Q: What is the target, and where does the binder sit?

A: It is a DUF4279 domain-containing protein from Burkholderiaceae. A helical minibinder lies across its strands and neighbouring loops, a site mixing aromatic, polar and charged side chains. All structures and binding effects here, however plausible, are predicted rather than measured.

Q: The target sequence is: MVTTHQLAHASFTIYQDVERPEFWTNYFGVEPDMQSVRGQFRTTPSGRTSKYPARIGVWSVDSKGHVQSNLLAPHLRYLVERLALPRSDLPELLKRTGAQMRFFCYWDNESGDRVPDVPDDIRTMMEAMGGTVEIDEYR

The starting binder, our first incumbent (the best design so far), is: MSKEEKLEYKKRRAVTELGNDLDVFLKIMGYDPKDSPSKIISKMNEKELREVLERYRDENPKEEEKEETEELLK

Modelled complex:
């Protein structure tokens, strides 16, 4: 098991309850790292069923474990490449499903002198499709 | 290390080591998708954090996080 503490990592997340997660898996051609359906229990790989139903539908893919960097750009470029972004029909899909689509960025700034390095082209691309780039900065 | 310092250390480790998985799990639990995991976790007392981590341990499928989650529960 690789347990490297990283000062940055990112994920691509879609929250919506109109399509099942399999829709996004087929659309992107990528298996999610986490998925859920509102109102359904989740089954773990060990075969156990969660005690509580999910409160929201999720489809999520992580950069963590695939990218070794304390900067955001390598994590975000990995996700862009893996998901083949931008996609011209994605804005329509987000509108139809009412989905919240985002890059979620973890940014450790305990030192106080680190500035998040979100590439301008990636931020512009996400906003153009109706998504966001969100940074959770820990100080 | 004081009790308060130990709690803040665990919160920091939970966010830093579990990251997006914890973020998504909190939303599956029903926390507001607009709130960051740092904001959500920061408001918890020790009992609330333990409950979240116990549920995460029991329901999260990722084996590579199992050891860290157990360590946080000590």
């Amino acid at each position: 098991m690789v347990t490297t503490h990283q000062l940055a990592h990112a994920s691509f997340t879609i929250y919506q309850d109109v399509e099942r997660p399999e829709f996004w898996t087929n659309y992107f051609g990528v298996e999610p790292d986490m998925q859920s359906v509102r109102g359904q229990f989740r089954t773990t790989p060990s075969g156990r069923t969660s005690k509580y139903p999910a409160r929201i539908g999720v489809w999520s893919v992580d950069s963590k474990g695939h990218v070794q960097s304390n900067l955001l750009a390598p994590h975000l470029r990995y996700l862009v490449e893996r998901l083949a972004l931008p996609r011209s029909d994605l804005p329509e899909l987000l509108k139809r499903t009412g989905a919240q689509m985002r890059f979620f960025c973890y940014w450790d700034n305990e030192s106080g002198d680190r500035v998040p390095d979100v590439p301008d082209d990636i931020r512009t691309m996400m906003e153009a499709m109706g998504g966001t780039v969100e940074i959770d900065e820990y100080r | 290390m004081s009790k308060e310092e130990k709690l803040e250390y665990k919160k920091r480790r939970a966010v830093t080591e579990l990251g997006n998985d914890l973020d998504v799990f909190l939303k599956i639990m029903g926390y507001d998708p607009k709130d960051s995991p740092s904001k959500i976790i920061s408001k918890m007392n020790e009992k609330e954090l333990r409950e979240v981590l116990e549920r995460y341990r029991d329901e999260n499928p990722k084996e590579e996080e199992k050891e860290e989650t157990e360590e946080l529960l000590k």

What does the binder mutation K11Q do to binding?

A: Nothing notable; predicted binding holds steady. In helix 1, K11 only grazes target Y138, and glutamine finds no lasting partner. Binder R12 loses a salt bridge to target E110, while binder I28 gains contact with target M34. Only improvements carry forward, so the incumbent stays.

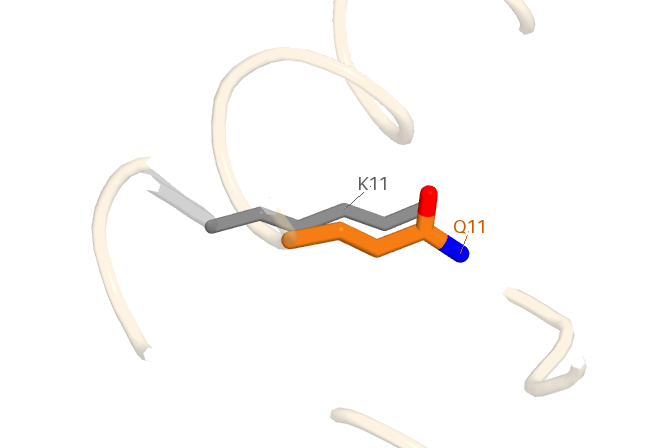
K11Q, with the old side chain gray and the new orange; target residues, otherwise blue, are too distant to appear. Throughout, dashed lines are the polar contacts of just the one model drawn; the text follows the consensus of the predictions, so the two can differ.

Q: How would you characterise the impact of E17D on the bound state?

A: The modelled bound state is essentially unaltered. The shorter acid in helix 1 keeps the backbone hydrogen bond to target K64 but loses the hydrogen bond to target H5, which therefore seems dispensable.

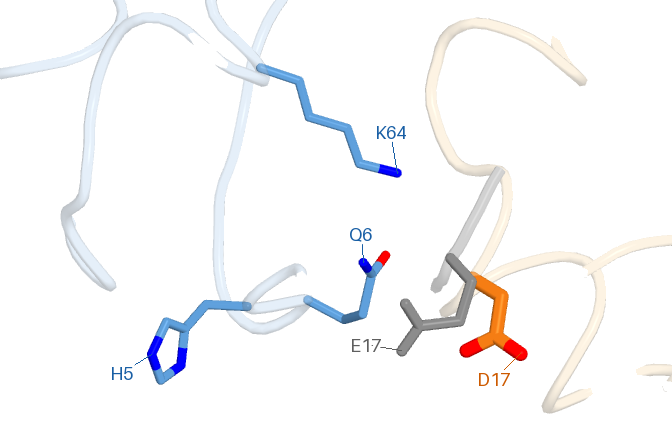
E17D beside target H5, Q6 and K64.

Q: Is E67M favourable or unfavourable for binding?

A: Neither; it is predicted to be neutral. This helix 5 position makes no steady target contact with either side chain.

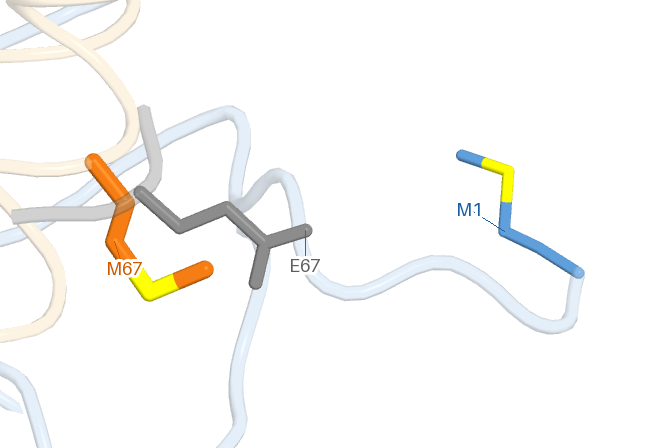
E67M with target M1.

Q: What does I28V do to binding?

A: It weakens predicted binding. In helix 2, I28 rests against target S36, R42 and A54. Valine keeps the backbone hydrogen bond to target R55 but, one carbon smaller, reaches only A54 of those three. The lost packing probably explains the cost.

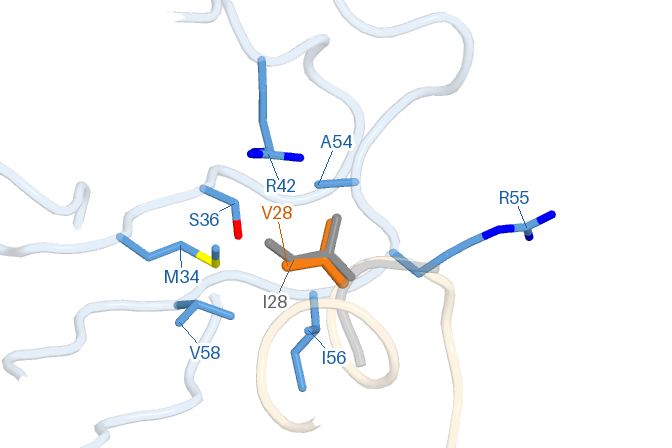
I28V among target S36, R42, A54 and R55.

Q: How do R57K and E64D together affect the bound state?

A: Its computed stability is about the same. Both mutations preserve charge, and neither position, in helices 4 and 5 respectively, engages the target before or after.

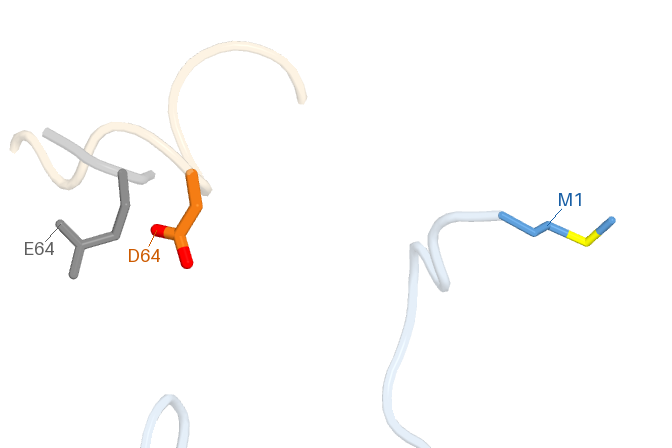
E64D with target M1.

Q: Is K27Q favourable or unfavourable?

A: Unfavourable, by prediction. K27 in helix 2 lies against target Y15, near the like charge of target R102. Glutamine would remove that repulsion, but this variant cannot be placed reliably, so its contacts offer no explanation.

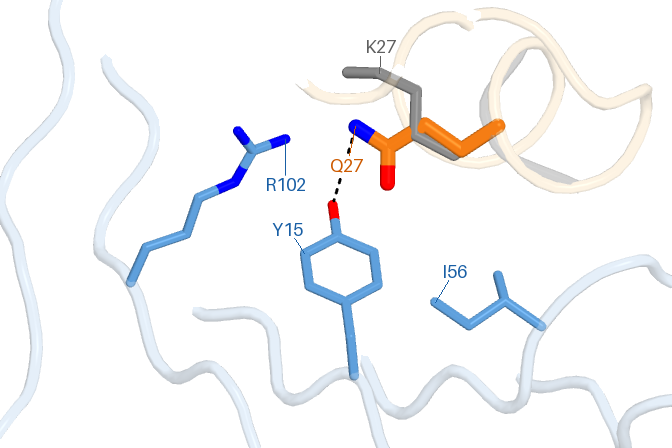
K27Q near target Y15, I56 and R102.

Q: What does N60G do to binding?

A: It strengthens predicted binding, and this variant becomes the incumbent. In the loop after helix 4, asparagine skims target M34, whereas glycine skims target R42 and P45. Binder I28 gains packing with target M34, and binder E59 with target K51, though E59's salt bridge to target R42 is among the contacts lost. Glycine's flexibility may let the loop settle differently.

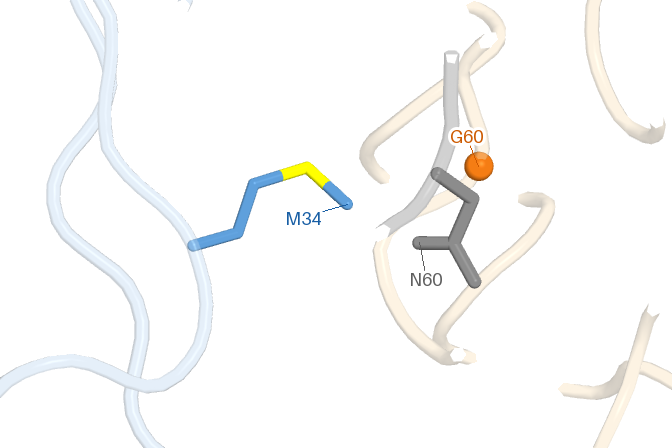
N60G beside target M34.

Q: How would you characterise the impact of V24T?

A: The modelled bound state is much the same. Threonine resembles valine in shape and sits against the same target residues, M34 and V58, so this helix 2 position apparently tolerates a hydroxyl.

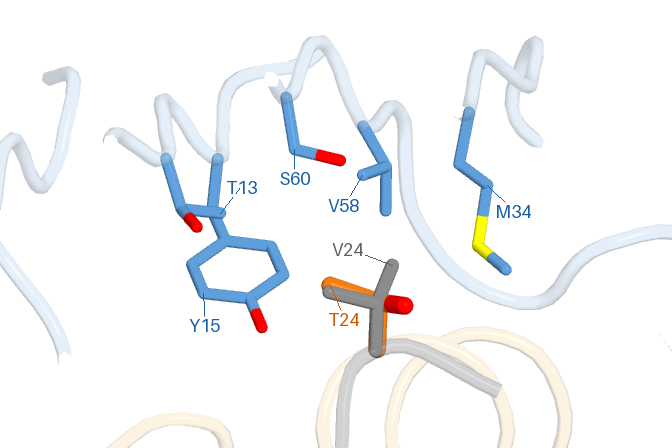
V24T with target M34, V58 and S60.

Q: Is R12E combined with I28Q favourable or unfavourable?

A: Unfavourable in the prediction. Reversing the charge of R12 in helix 1 removes its salt bridge to target D108 and its hydrogen bond to the backbone of target R139. Binder Q28 hydrogen-bonds to target S36 but gives up packing against target M34, R42, A54 and V58. Either mutation, or both, could be responsible.

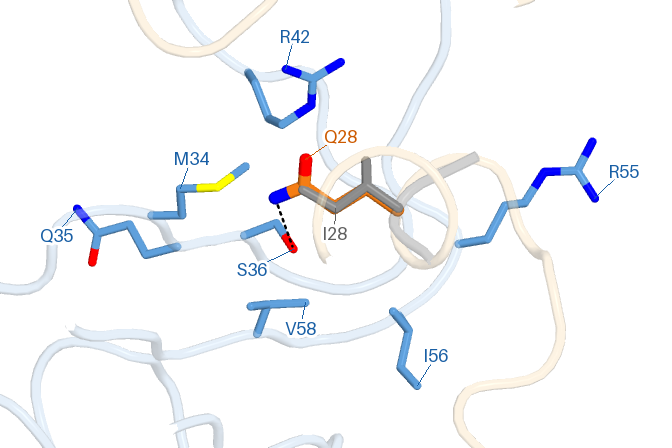
I28Q among target M34, S36, R42 and V58.

Q: What does E59K do to binding?

A: It weakens modelled binding. From helix 4, E59 hydrogen-bonds with target R42 and K51 and nestles against target T44, S50 and K51. Lysine trades all this for contact with target M34, perhaps because a positive charge suits that basic loop poorly.

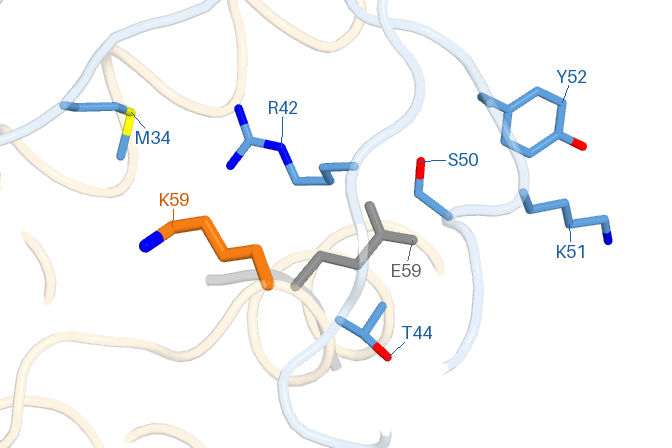
E59K near target M34, R42, T44, S50 and K51.

Q: How do K34Y and D58S together affect the bound state?

A: It is predicted to be destabilised. The loop tyrosine reaches target Q100, where lysine had no steady partner, while position 58 in helix 4 stays marginal. Elsewhere, binder N20 loses packing with target H9 and a hydrogen bond to the backbone of target F104. That may outweigh the gains, but neither mutation can be singled out.

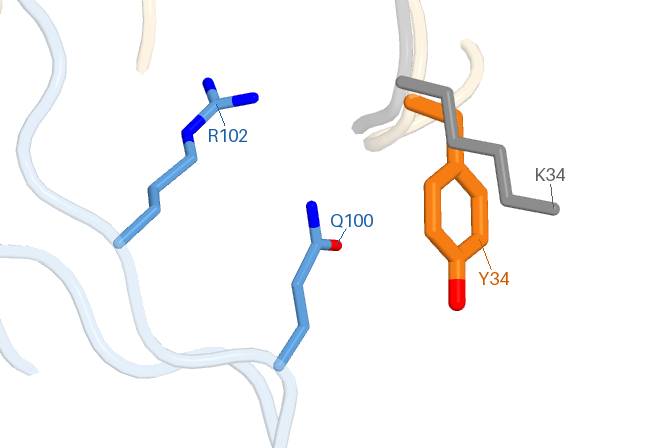
K34Y beside target Q100 and R102.

Q: State whether A14L is favourable or unfavourable.

A: Favourable, as computed, so it joins N60G in the incumbent. Neither residue at this helix 1 position holds a target contact, leaving the gain unexplained by the interface.

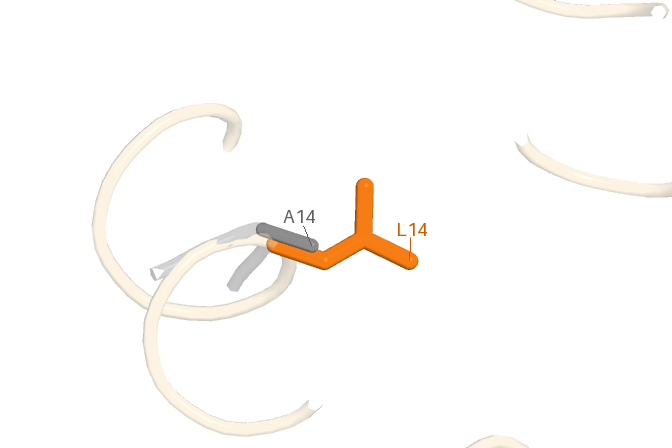
A14L, with no target residue near enough to draw.

Q: What does P33I do to binding?

A: It strengthens predicted binding and enters the incumbent. In the loop after helix 2, isoleucine retains proline's contact with target Y15 and backbone hydrogen bond to target R102, and adds packing against target I56 and Q100. The larger nonpolar side chain probably covers this patch more fully.

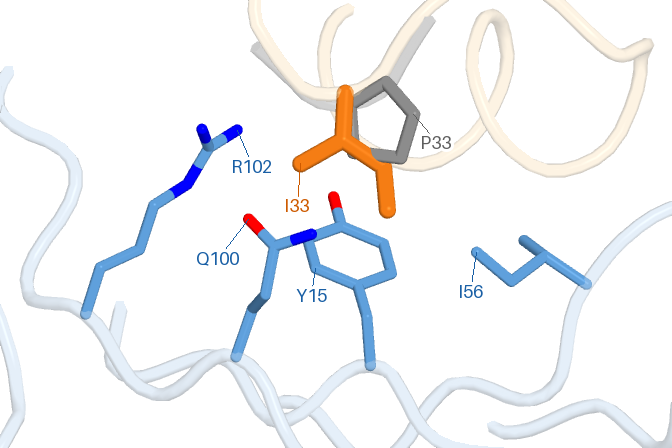
P33I among target Y15, I56, Q100 and R102.

Q: How would you characterise the impact of D23Y?

A: The modelled bound state is greatly destabilised. D23 in helix 2 forms a salt bridge with target R102 and leans on target F104. Tyrosine still meets F104 but offers R102 only a hydrogen bond. The charge pair seems important, though added bulk may also hurt.

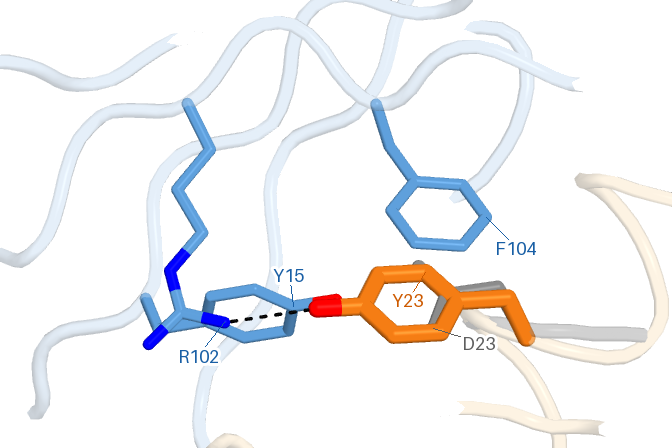
D23Y beside target Y15, R102 and F104.

Q: Is I28R favourable or unfavourable?

A: Unfavourable, by prediction. Arginine keeps contact with target S36 and the backbone bond to target R55, but loses packing with target M34, R42 and A54 and brings positive charge near R42. As with valine and glutamine, poorer packing is a likely contributor.

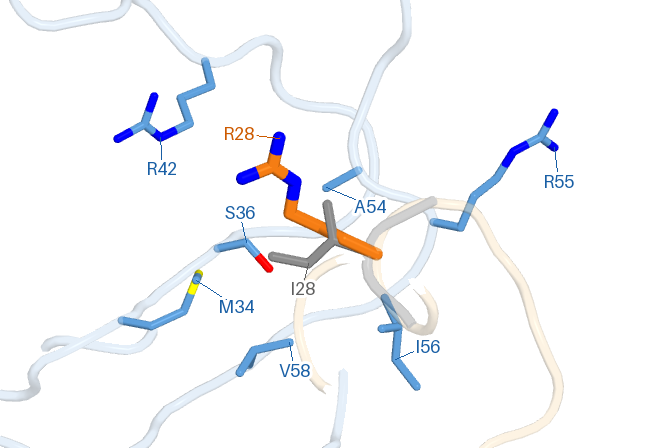
I28R among target M34, S36, R42, A54 and R55.

Q: What do P37A and D58N together do to binding?

A: They strengthen predicted binding, and both are kept. In helix 3, proline's packing against target F104 and D136 gives way to alanine's light contact with those and target Y138. Binder N58 brushes target T44 and R48, where aspartate brushed only T44. These contacts explain little, and neither mutation can be credited alone.

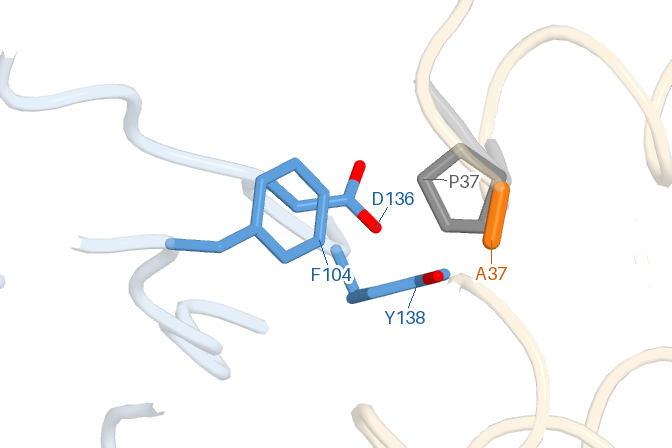
P37A near target F104, D136 and Y138.

Q: Which design is best overall?

A: The one carrying A14L, P33I, P37A, D58N and N60G. It is predicted to bind far better than the start, with a confidently modelled interface. Its sequence is: MSKEEKLEYKKRRLVTELGNDLDVFLKIMGYDIKDSASKIISKMNEKELREVLERYRNEGPKEEEKEETEELLK

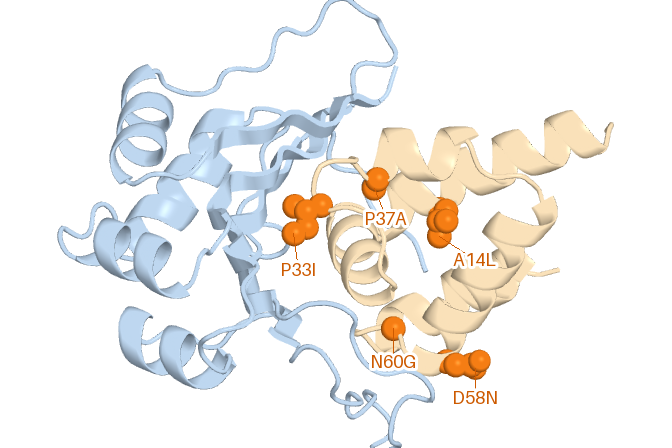
The final complex, with the target pale blue, the binder pale orange and the mutated side chains as orange spheres.

Q: What does this target want from a binder?

A: The predictions favour an interface centred on helix 2 and its following loop: an acid at binder position 23 facing target R102, isoleucine at 28 spanning target S36, R42 and A54, and a branched nonpolar residue at 33 against target Y15, I56 and Q100. At binder position 27, lysine is preferred to glutamine, while 24 accepts valine or threonine. Binder N20, S36 and S38 supply hydrogen bonds and binder R12 pairs with target D108, though none is varied alone.

Further along the binder, the predictions favour glutamate at 59 against the target's basic loop, followed by glycine at 60. Leucine at 14 and the A37 and N58 pair also help, for unclear reasons. They argue against shortening position 28 or making it positive, replacing the acid at 23 with a bulky aromatic, and reversing the charge at 59.